Scientist: The surface this binder covers is mostly helical, a nonpolar patch edged by a loop and charged side chains. It belongs to a UPF0033 domain-containing protein from Rhodospirillales.

The target sequence is: MTEQNNYSLDITADVCPMTFVRAKLLIEKMSPGQLAEIRLKGMEPLINVPRSLAELGHEIVSIQAEDGAATDGPHRLVVRKK

The starting design, a 67-residue minibinder, is: SPEETEEKKKIKEMIPEVKEFLKDDKGKKGSKEAKIVIRMLKDYIDNLKSNGYDADELEKEFEKLAN

Here is the predicted structure of the unmutated complex.
Amino acid sequence: MTEQNNYSLDITADVCPMTFVRAKLLIEKMSPGQLAEIRLKGMEPLINVPRSLAELGHEIVSIQAEDGAATDGPHRLVVRKK
Amino acid sequence: SPEETEEKKKIKEMIPEVKEFLKDDKGKKGSKEAKIVIRMLKDYIDNLKSNGYDADELEKEFEKLAN
């Protein structure tokens, strides 16, 4: 089952806090239980965006590096709105 | 340098966007969202200063937002 609500966002070109701001605005459009896939990179966003969404009560479902990317390379974050 | 020019542009664009977010998101100082943004902005400012970039304008705006 791979077709779900189409909430996706690419913030690889952003720096914090704009990364969080844009992720938060995406999640505000969603209903509880829905999933979003967020593409992000960089040491600060990779730590701070998932942590901050969890602080707001959302579920961090997975964080997976793309294509064997370096520690700070592109990742796909899946978050569930609670 | 192109890197310094790009960082100054990011700073100029970031300040009004952060201010707008803080006004419209829950509308309150002390919200979880506001605390998160304030923390991230401080970290960004600290990083700019450690890399030798001019962060004076952003730091002044940060003090207004944090107070």
């Amino acid at each position: 089952m791979t077709e779900q609500n189409n909430y996706s966002l690419d913030i690889t070109a952003d720096v914090c806090p704009m990364t969080f701001v844009r992720a938060k605005l995406l999640i505000e459009k969603m209903s509880p239980g829905q999933l979003a896939e967020i593409r992000l990179k960089g040491m600060e966003p990779l730590i701070n965006v998932p942590r901050s969404l969890a602080e707001l009560g959302h579920e961090i479902v997975s964080i997976q590096a793309e294509d064997g990317a370096a520690t700070d390379g592109p990742h796909r974050l899946v978050v569930r709105k609670k | 340098s192109p890197e310094e020019t790009e960082e100054k542009k990011k700073i100029k664009e970031m300040i009004p966007e952060v201010k707008e977010f803080l006004k419209d998101d829950k509308g309150k100082k002390g919200s979880k969202e506001a605390k998160i943004v304030i923390r991230m902005l401080k970290d960004y400012i600290d990083n700019l200063k450690s890399n030798g970039y001019d962060a004076d304008e952003l730091e002044k705006e940060f003090e207004k937002l944090a107070n």

How do they meet?

Colleague: All structures and outcomes here are computed, not measured. The binder's first two helices lie across target P17, M18, F20 and V21, with salt bridges around them.

Scientist: The first trial is K9A/D25E/K32E/N51K. Of these binder residues, only K32 in helix 2 has a steady partner, target L56. Does the variant gain or lose affinity?

Colleague: Neither; predicted affinity is about the same. Binder E32 still rests against target L56, probably because glutamate also has a nonpolar stem. Binder E25 comes near the like charge of target E28, while binder D43 is no longer close to target E44. The start remains our working design, the one each trial builds on.

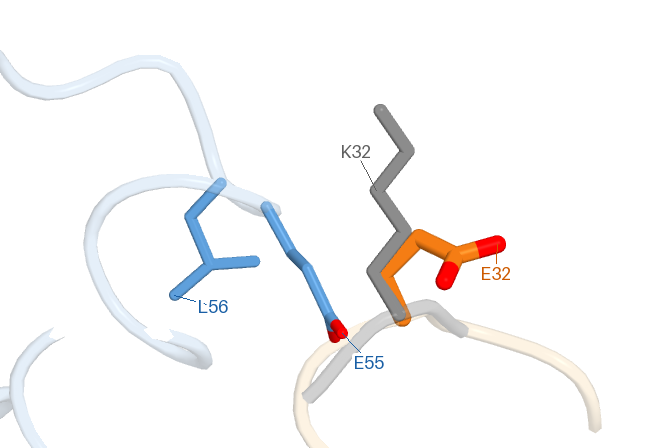
K32E is shown near target E55 and L56, with the old side chain gray, the new one orange and target residues blue. Each close-up shows one of several predicted models, with close polar atoms joined by dashes; some don't hold up in repeat predictions, and the text doesn't count them.

Scientist: Binder E17, in helix 1, lies against target M18 and forms a salt bridge with target R22. Does E17Q improve recognition?

Colleague: No, predicted recognition worsens greatly, and no reliable binding arrangement emerges. Glutamine keeps the size but removes the charge, suggesting that this design depends on the salt bridge. The working design is unchanged.

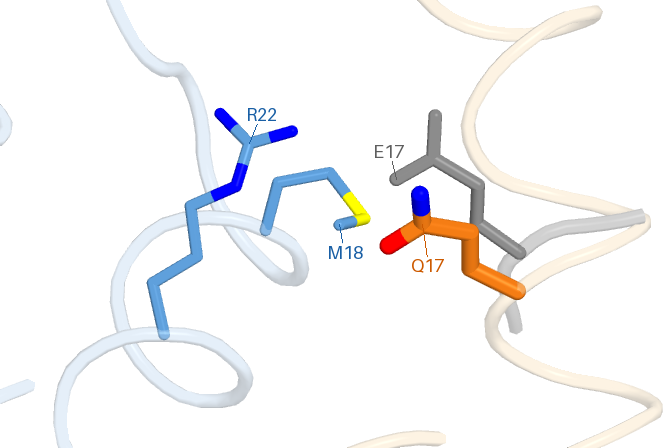
E17Q is laid onto the earlier pose beside target M18 and R22.

Scientist: Binder M14 touches target P17; binder I36 meets target F20, S52 and L56; and binder M40 covers target C16, P17, F20 and N48. Does M14A/I36T/M40Y compromise recognition?

Colleague: Yes, severely in the prediction, which cannot place the binder with confidence. Two side chains shrink while a flexible one becomes a bulky ring, plausibly spoiling the nonpolar fit. No single substitution can be blamed, and none is kept.

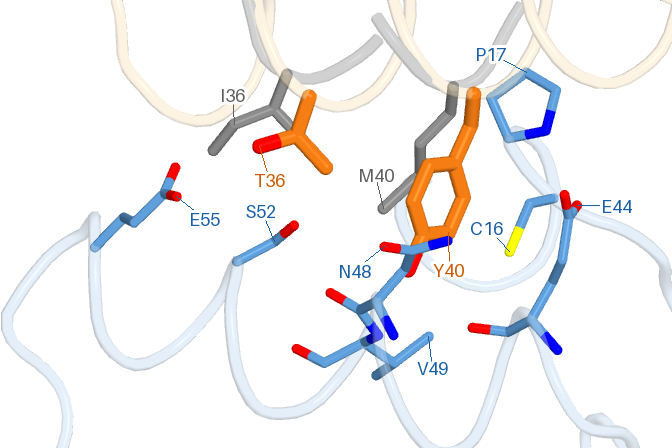
M40Y and I36T are laid onto the earlier pose near target C16, P17, N48 and S52.

Scientist: Binder F21, in helix 1, sits against target V21 and K24. Does F21Y raise or lower affinity?

Colleague: Neither; computed affinity is essentially conserved. Tyrosine keeps both contacts and adds target L25, and binder K26 gains a salt bridge with target E28. There seems to be room for the hydroxyl, but the extra contacts bring no clear benefit, so binder F21 stays.

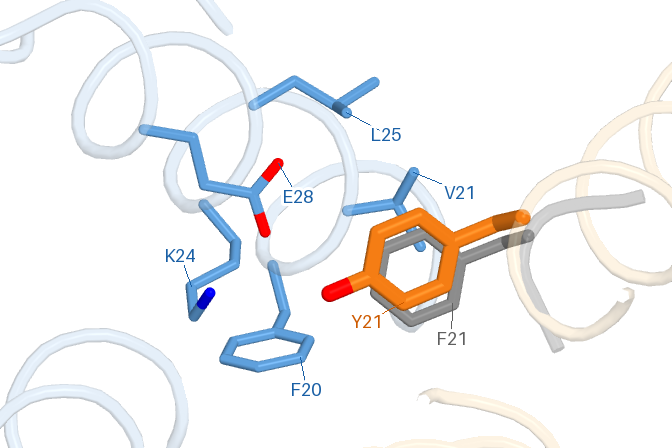
F21Y is shown with target V21, K24 and L25.

Scientist: In helix 2, binder E33 touches target L56 and pairs with target K24, binder V37 meets target P17 and F20, and binder Y44 meets target V15. Does E33H/V37A/Y44N confer better recognition?

Colleague: No, modelled recognition is far worse, and the binder's position is uncertain. Losing a charge pair while trimming two packing side chains may remove too much support at once. The set is dropped.

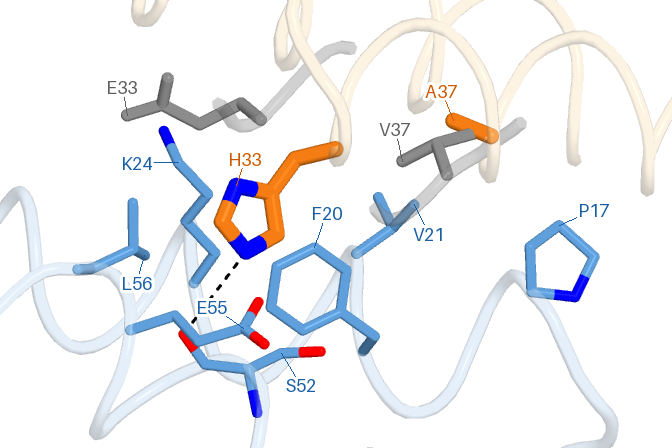
E33H and V37A are shown with target P17, F20, K24 and L56.

Scientist: Binder I11 has no regular partner, while binder K32 and E33 both touch target L56, with E33 also bridging to target K24. Does I11V/K32E/E33H compromise recognition?

Colleague: Yes, predicted recognition is worse, so the start stands. The binder shifts: its V11 and E32 have no steady contact, and its H33 only grazes target F20. It gains contacts with target L25, but binder M14 leaves target P17 and binder I36 leaves target F20 and S52. Mostly uncharged histidine may be a poor partner for lysine, though its effect is not isolated.

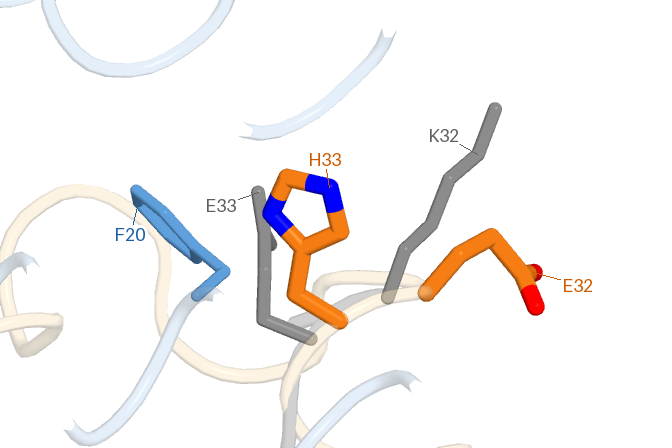
E33H and K32E are shown near target F20, with the old binder laid onto the new pose.

Scientist: Binder M14 contacts target P17, which binder L41 just brushes. Binder F21 meets target V21 and K24, and binder Y44 meets target V15. Does M14F/F21Q/L41R/Y44G gain or lose affinity?

Colleague: It loses a great deal of predicted affinity, with no trustworthy placement, and is set aside. Removing two contacting rings, enlarging methionine and adding charge beside a nonpolar patch could each contribute. Glycine may also weaken helix 2.

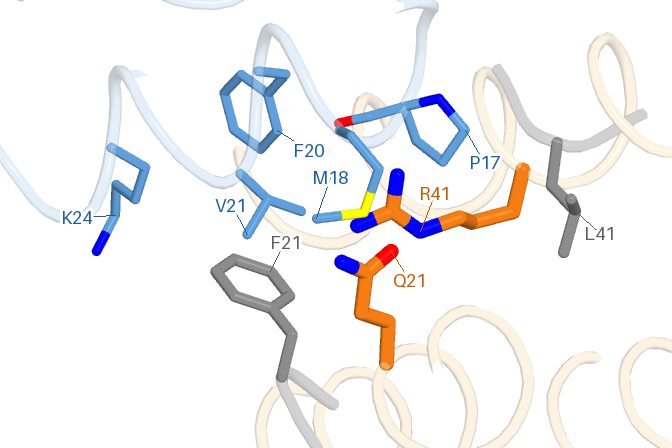
F21Q and L41R are laid onto the earlier pose near target P17, V21 and K24.

Scientist: Binder M14 rests on target P17, binder V18 barely reaches it, and binder R39 pairs with target E55. Does M14Q/V18I/R39N improve recognition?

Colleague: No; predicted recognition is about the same. Binder Q14 now meets target M18, and binder I18 covers target P17 and M18. Helix 1 gains contacts with target A13 and V15, while the E55 bridge disappears and binder Y44 leaves target V15. Gains and losses may cancel, and the working design stays.

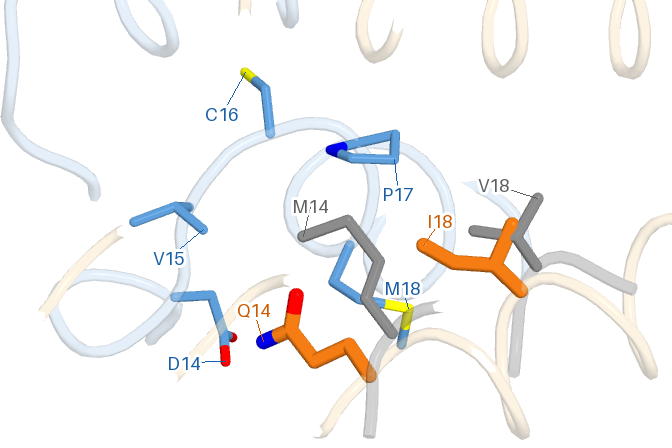
M14Q and V18I are shown with target V15, P17 and M18.

Scientist: Binder M40, in helix 2, spans target C16, P17, F20 and N48. Does M40T alone compromise recognition?

Colleague: Yes, computed recognition falls sharply, leaving no dependable pose. Short, branched threonine probably cannot fill the space that methionine reaches, and it suits a helix less well. Methionine stays.

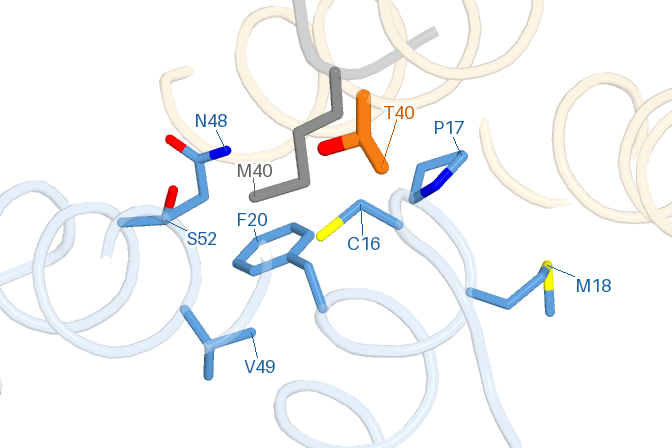
M40T is laid onto the earlier pose among target C16, P17, F20 and N48.

Scientist: Binder E17 meets target M18 and R22, binder K32 touches target L56, and binder V37 sits on target P17 and F20. Does E17Q/K32E/V37A gain or lose affinity?

Colleague: It gains predicted affinity and becomes the working design. The pose shifts, and binder Q17 hydrogen-bonds to the backbone of target A13 and V15 while touching target D14. Binder E32 pairs with target K24, though near acidic target E28, and binder A37 skims target P17, M18 and V21. Binder M14 adds target V15 and C16, binder V18 settles on target P17, and binder E33 leaves target L56.

Each substitution appears in an earlier trial without a gain, and E17Q alone is very damaging. Together they seem to favor a different seating, where glutamine finds backbone partners.

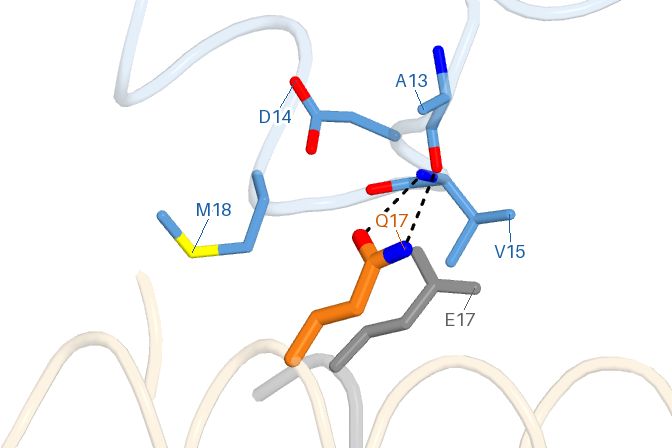
E17Q is shown with target A13, D14 and V15, with the old binder laid onto the new pose.

Scientist: Now binder V18 touches target P17 and M18, binder F21 covers target M18, V21 and L25, and binder M40 meets target P17. Does V18K/F21M/M40Q improve recognition?

Colleague: No, predicted recognition is much worse, and the binding arrangement is unresolved. Lysine and glutamine would bring polar groups onto a nonpolar patch just as the ring is lost, a likely combined cost. The working design stands.

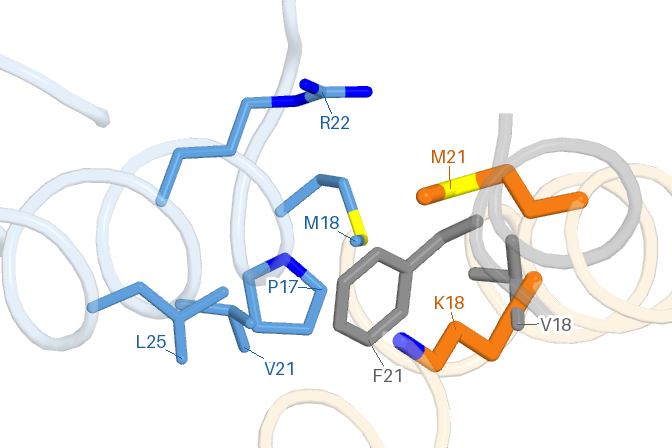
F21M and V18K are shown with target P17, M18, V21 and L25.

Scientist: Binder M14 lies along target V15, C16 and P17, and binder F21 along target M18, V21 and L25. Binder E33 touches target V21 and L25 and pairs with target K24, near E28. Does M14I/F21H/E33S compromise recognition?

Colleague: Yes, the expected loss is large, with no convincing pose. Branching, a more polar ring and a lost salt bridge are all possible causes. None is carried forward.

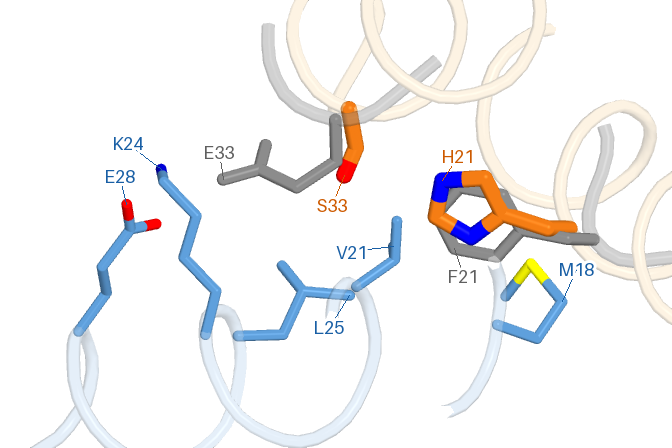
E33S and F21H are laid onto the earlier pose near target V21, K24 and L25.

Scientist: M14F/F21L/A37S changes binder M14 and F21, with those same partners, plus binder A37, lightly touching target P17, M18 and V21. Does affinity rise or fall?

Colleague: Predicted affinity falls steeply, and the binder cannot be reliably positioned, so the set is dropped. Binder positions 14 and 21 stay nonpolar, hinting that shape matters too, although serine's hydroxyl could also be responsible.

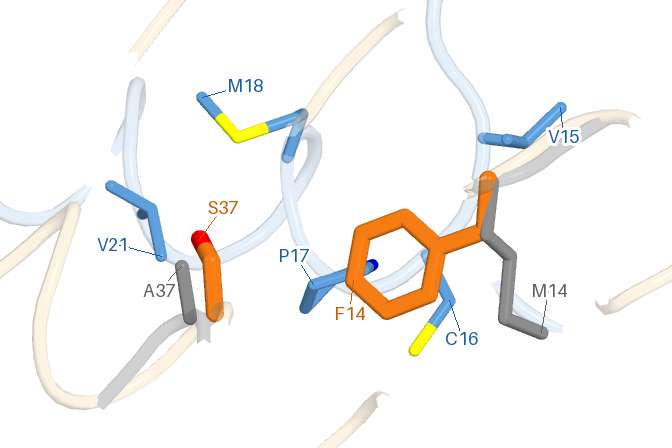
M14F and A37S are laid onto the earlier pose near target V15, P17, M18 and V21.

Scientist: Binder E13 only brushes target V15, while binder M14 and F21 still cover target V15 to P17 and target M18, V21 and L25, respectively. Does E13R/M14E/F21L confer better recognition?

Colleague: No, modelled recognition is far worse, without a clear binding position. A charge at binder position 14 and a smaller side chain at 21 may both weaken packing, but their effects cannot be separated from the arginine's. The working design is unchanged.

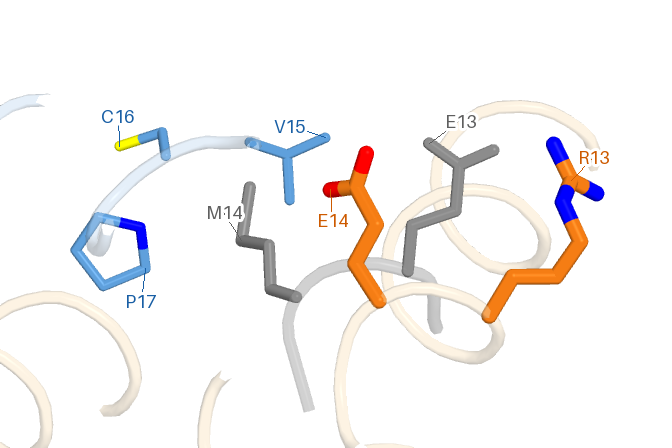
M14E and E13R are laid onto the earlier pose beside target V15, C16 and P17.

Scientist: Binder K26, in the loop after helix 1, sits near the like charge of target K29. Does K26E compromise recognition?

Colleague: No, predicted recognition improves. Binder E26 forms a salt bridge with target K29 and leans on target L25. Turning repulsion into attraction is the likely reason, and this lone substitution joins the working design.

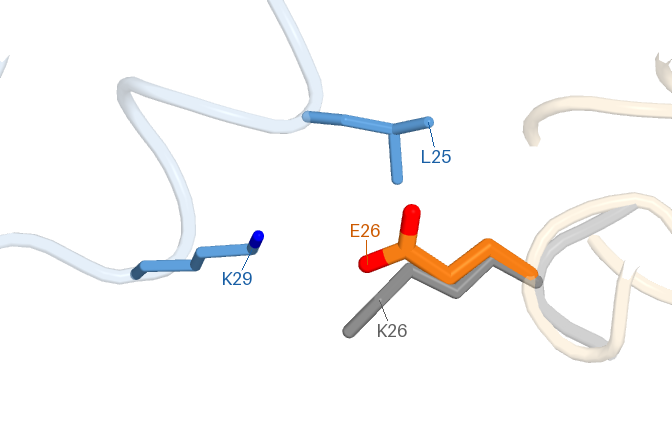
K26E is shown with target L25 and K29.

Scientist: Binder D24 in the loop, K35 and D43 in helix 2, and D56 in helix 3 all lack steady target contacts. Does D24E/K35N/D43N/D56S gain or lose affinity?

Colleague: It gains predicted affinity, and all four are kept. Binder E24 forms a salt bridge with target R22, while the others still have no regular partner. Glutamate's extra reach is a plausible explanation, though no variant isolates it.

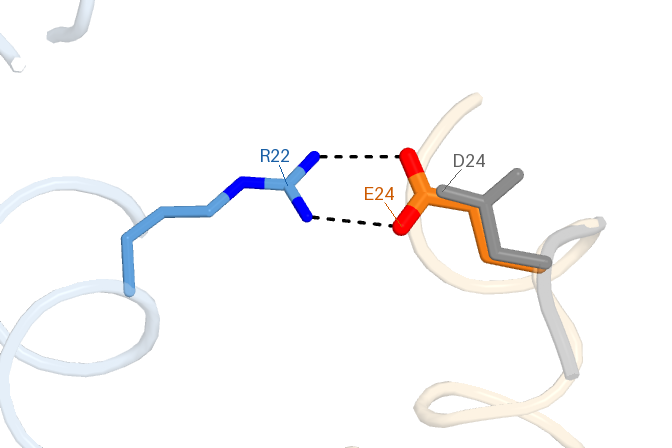
D24E is shown with target R22.

Scientist: Which design is best overall?

Colleague: The one carrying E17Q/D24E/K26E/K32E/K35N/V37A/D43N/D56S. It is predicted to bind far better than the start, with a confidently modelled interface.

Its sequence is: SPEETEEKKKIKEMIPQVKEFLKEDEGKKGSEEANIAIRMLKNYIDNLKSNGYDASELEKEFEKLAN

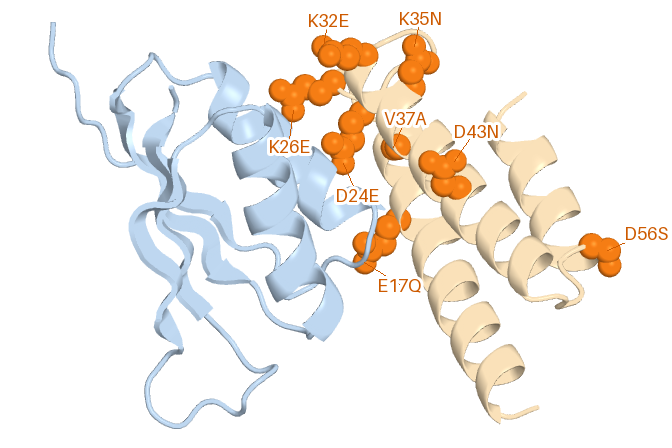
The final complex shows the target in pale blue and the binder in pale orange, with side chains that differ from the start as orange spheres.

Scientist: What does this target want from a binder?

Colleague: The predictions favor a nonpolar center: binder M14, V18, F21 and M40 over target V15 to M18, F20, V21 and L25. That means flexible methionines at binder positions 14 and 40, an aliphatic residue at 18 and an aromatic ring at 21. Alongside, binder I36 rests on target K24, and binder Y44 touches target C16 and hydrogen-bonds to target E44. An amide at binder position 17 suits the target loop's backbone, but is favored only in the company of binder E32 and the small A37.

Around the edge, they favor glutamates facing positive charges: binder E24 to target R22, binder E26 to target K29, and binder E32 and E33 to target K24. They disfavor threonine at binder position 40 and, on evidence from combined substitutions, removing the acid at 33, putting charge into the nonpolar center, or replacing the ring at 21 with a smaller side chain.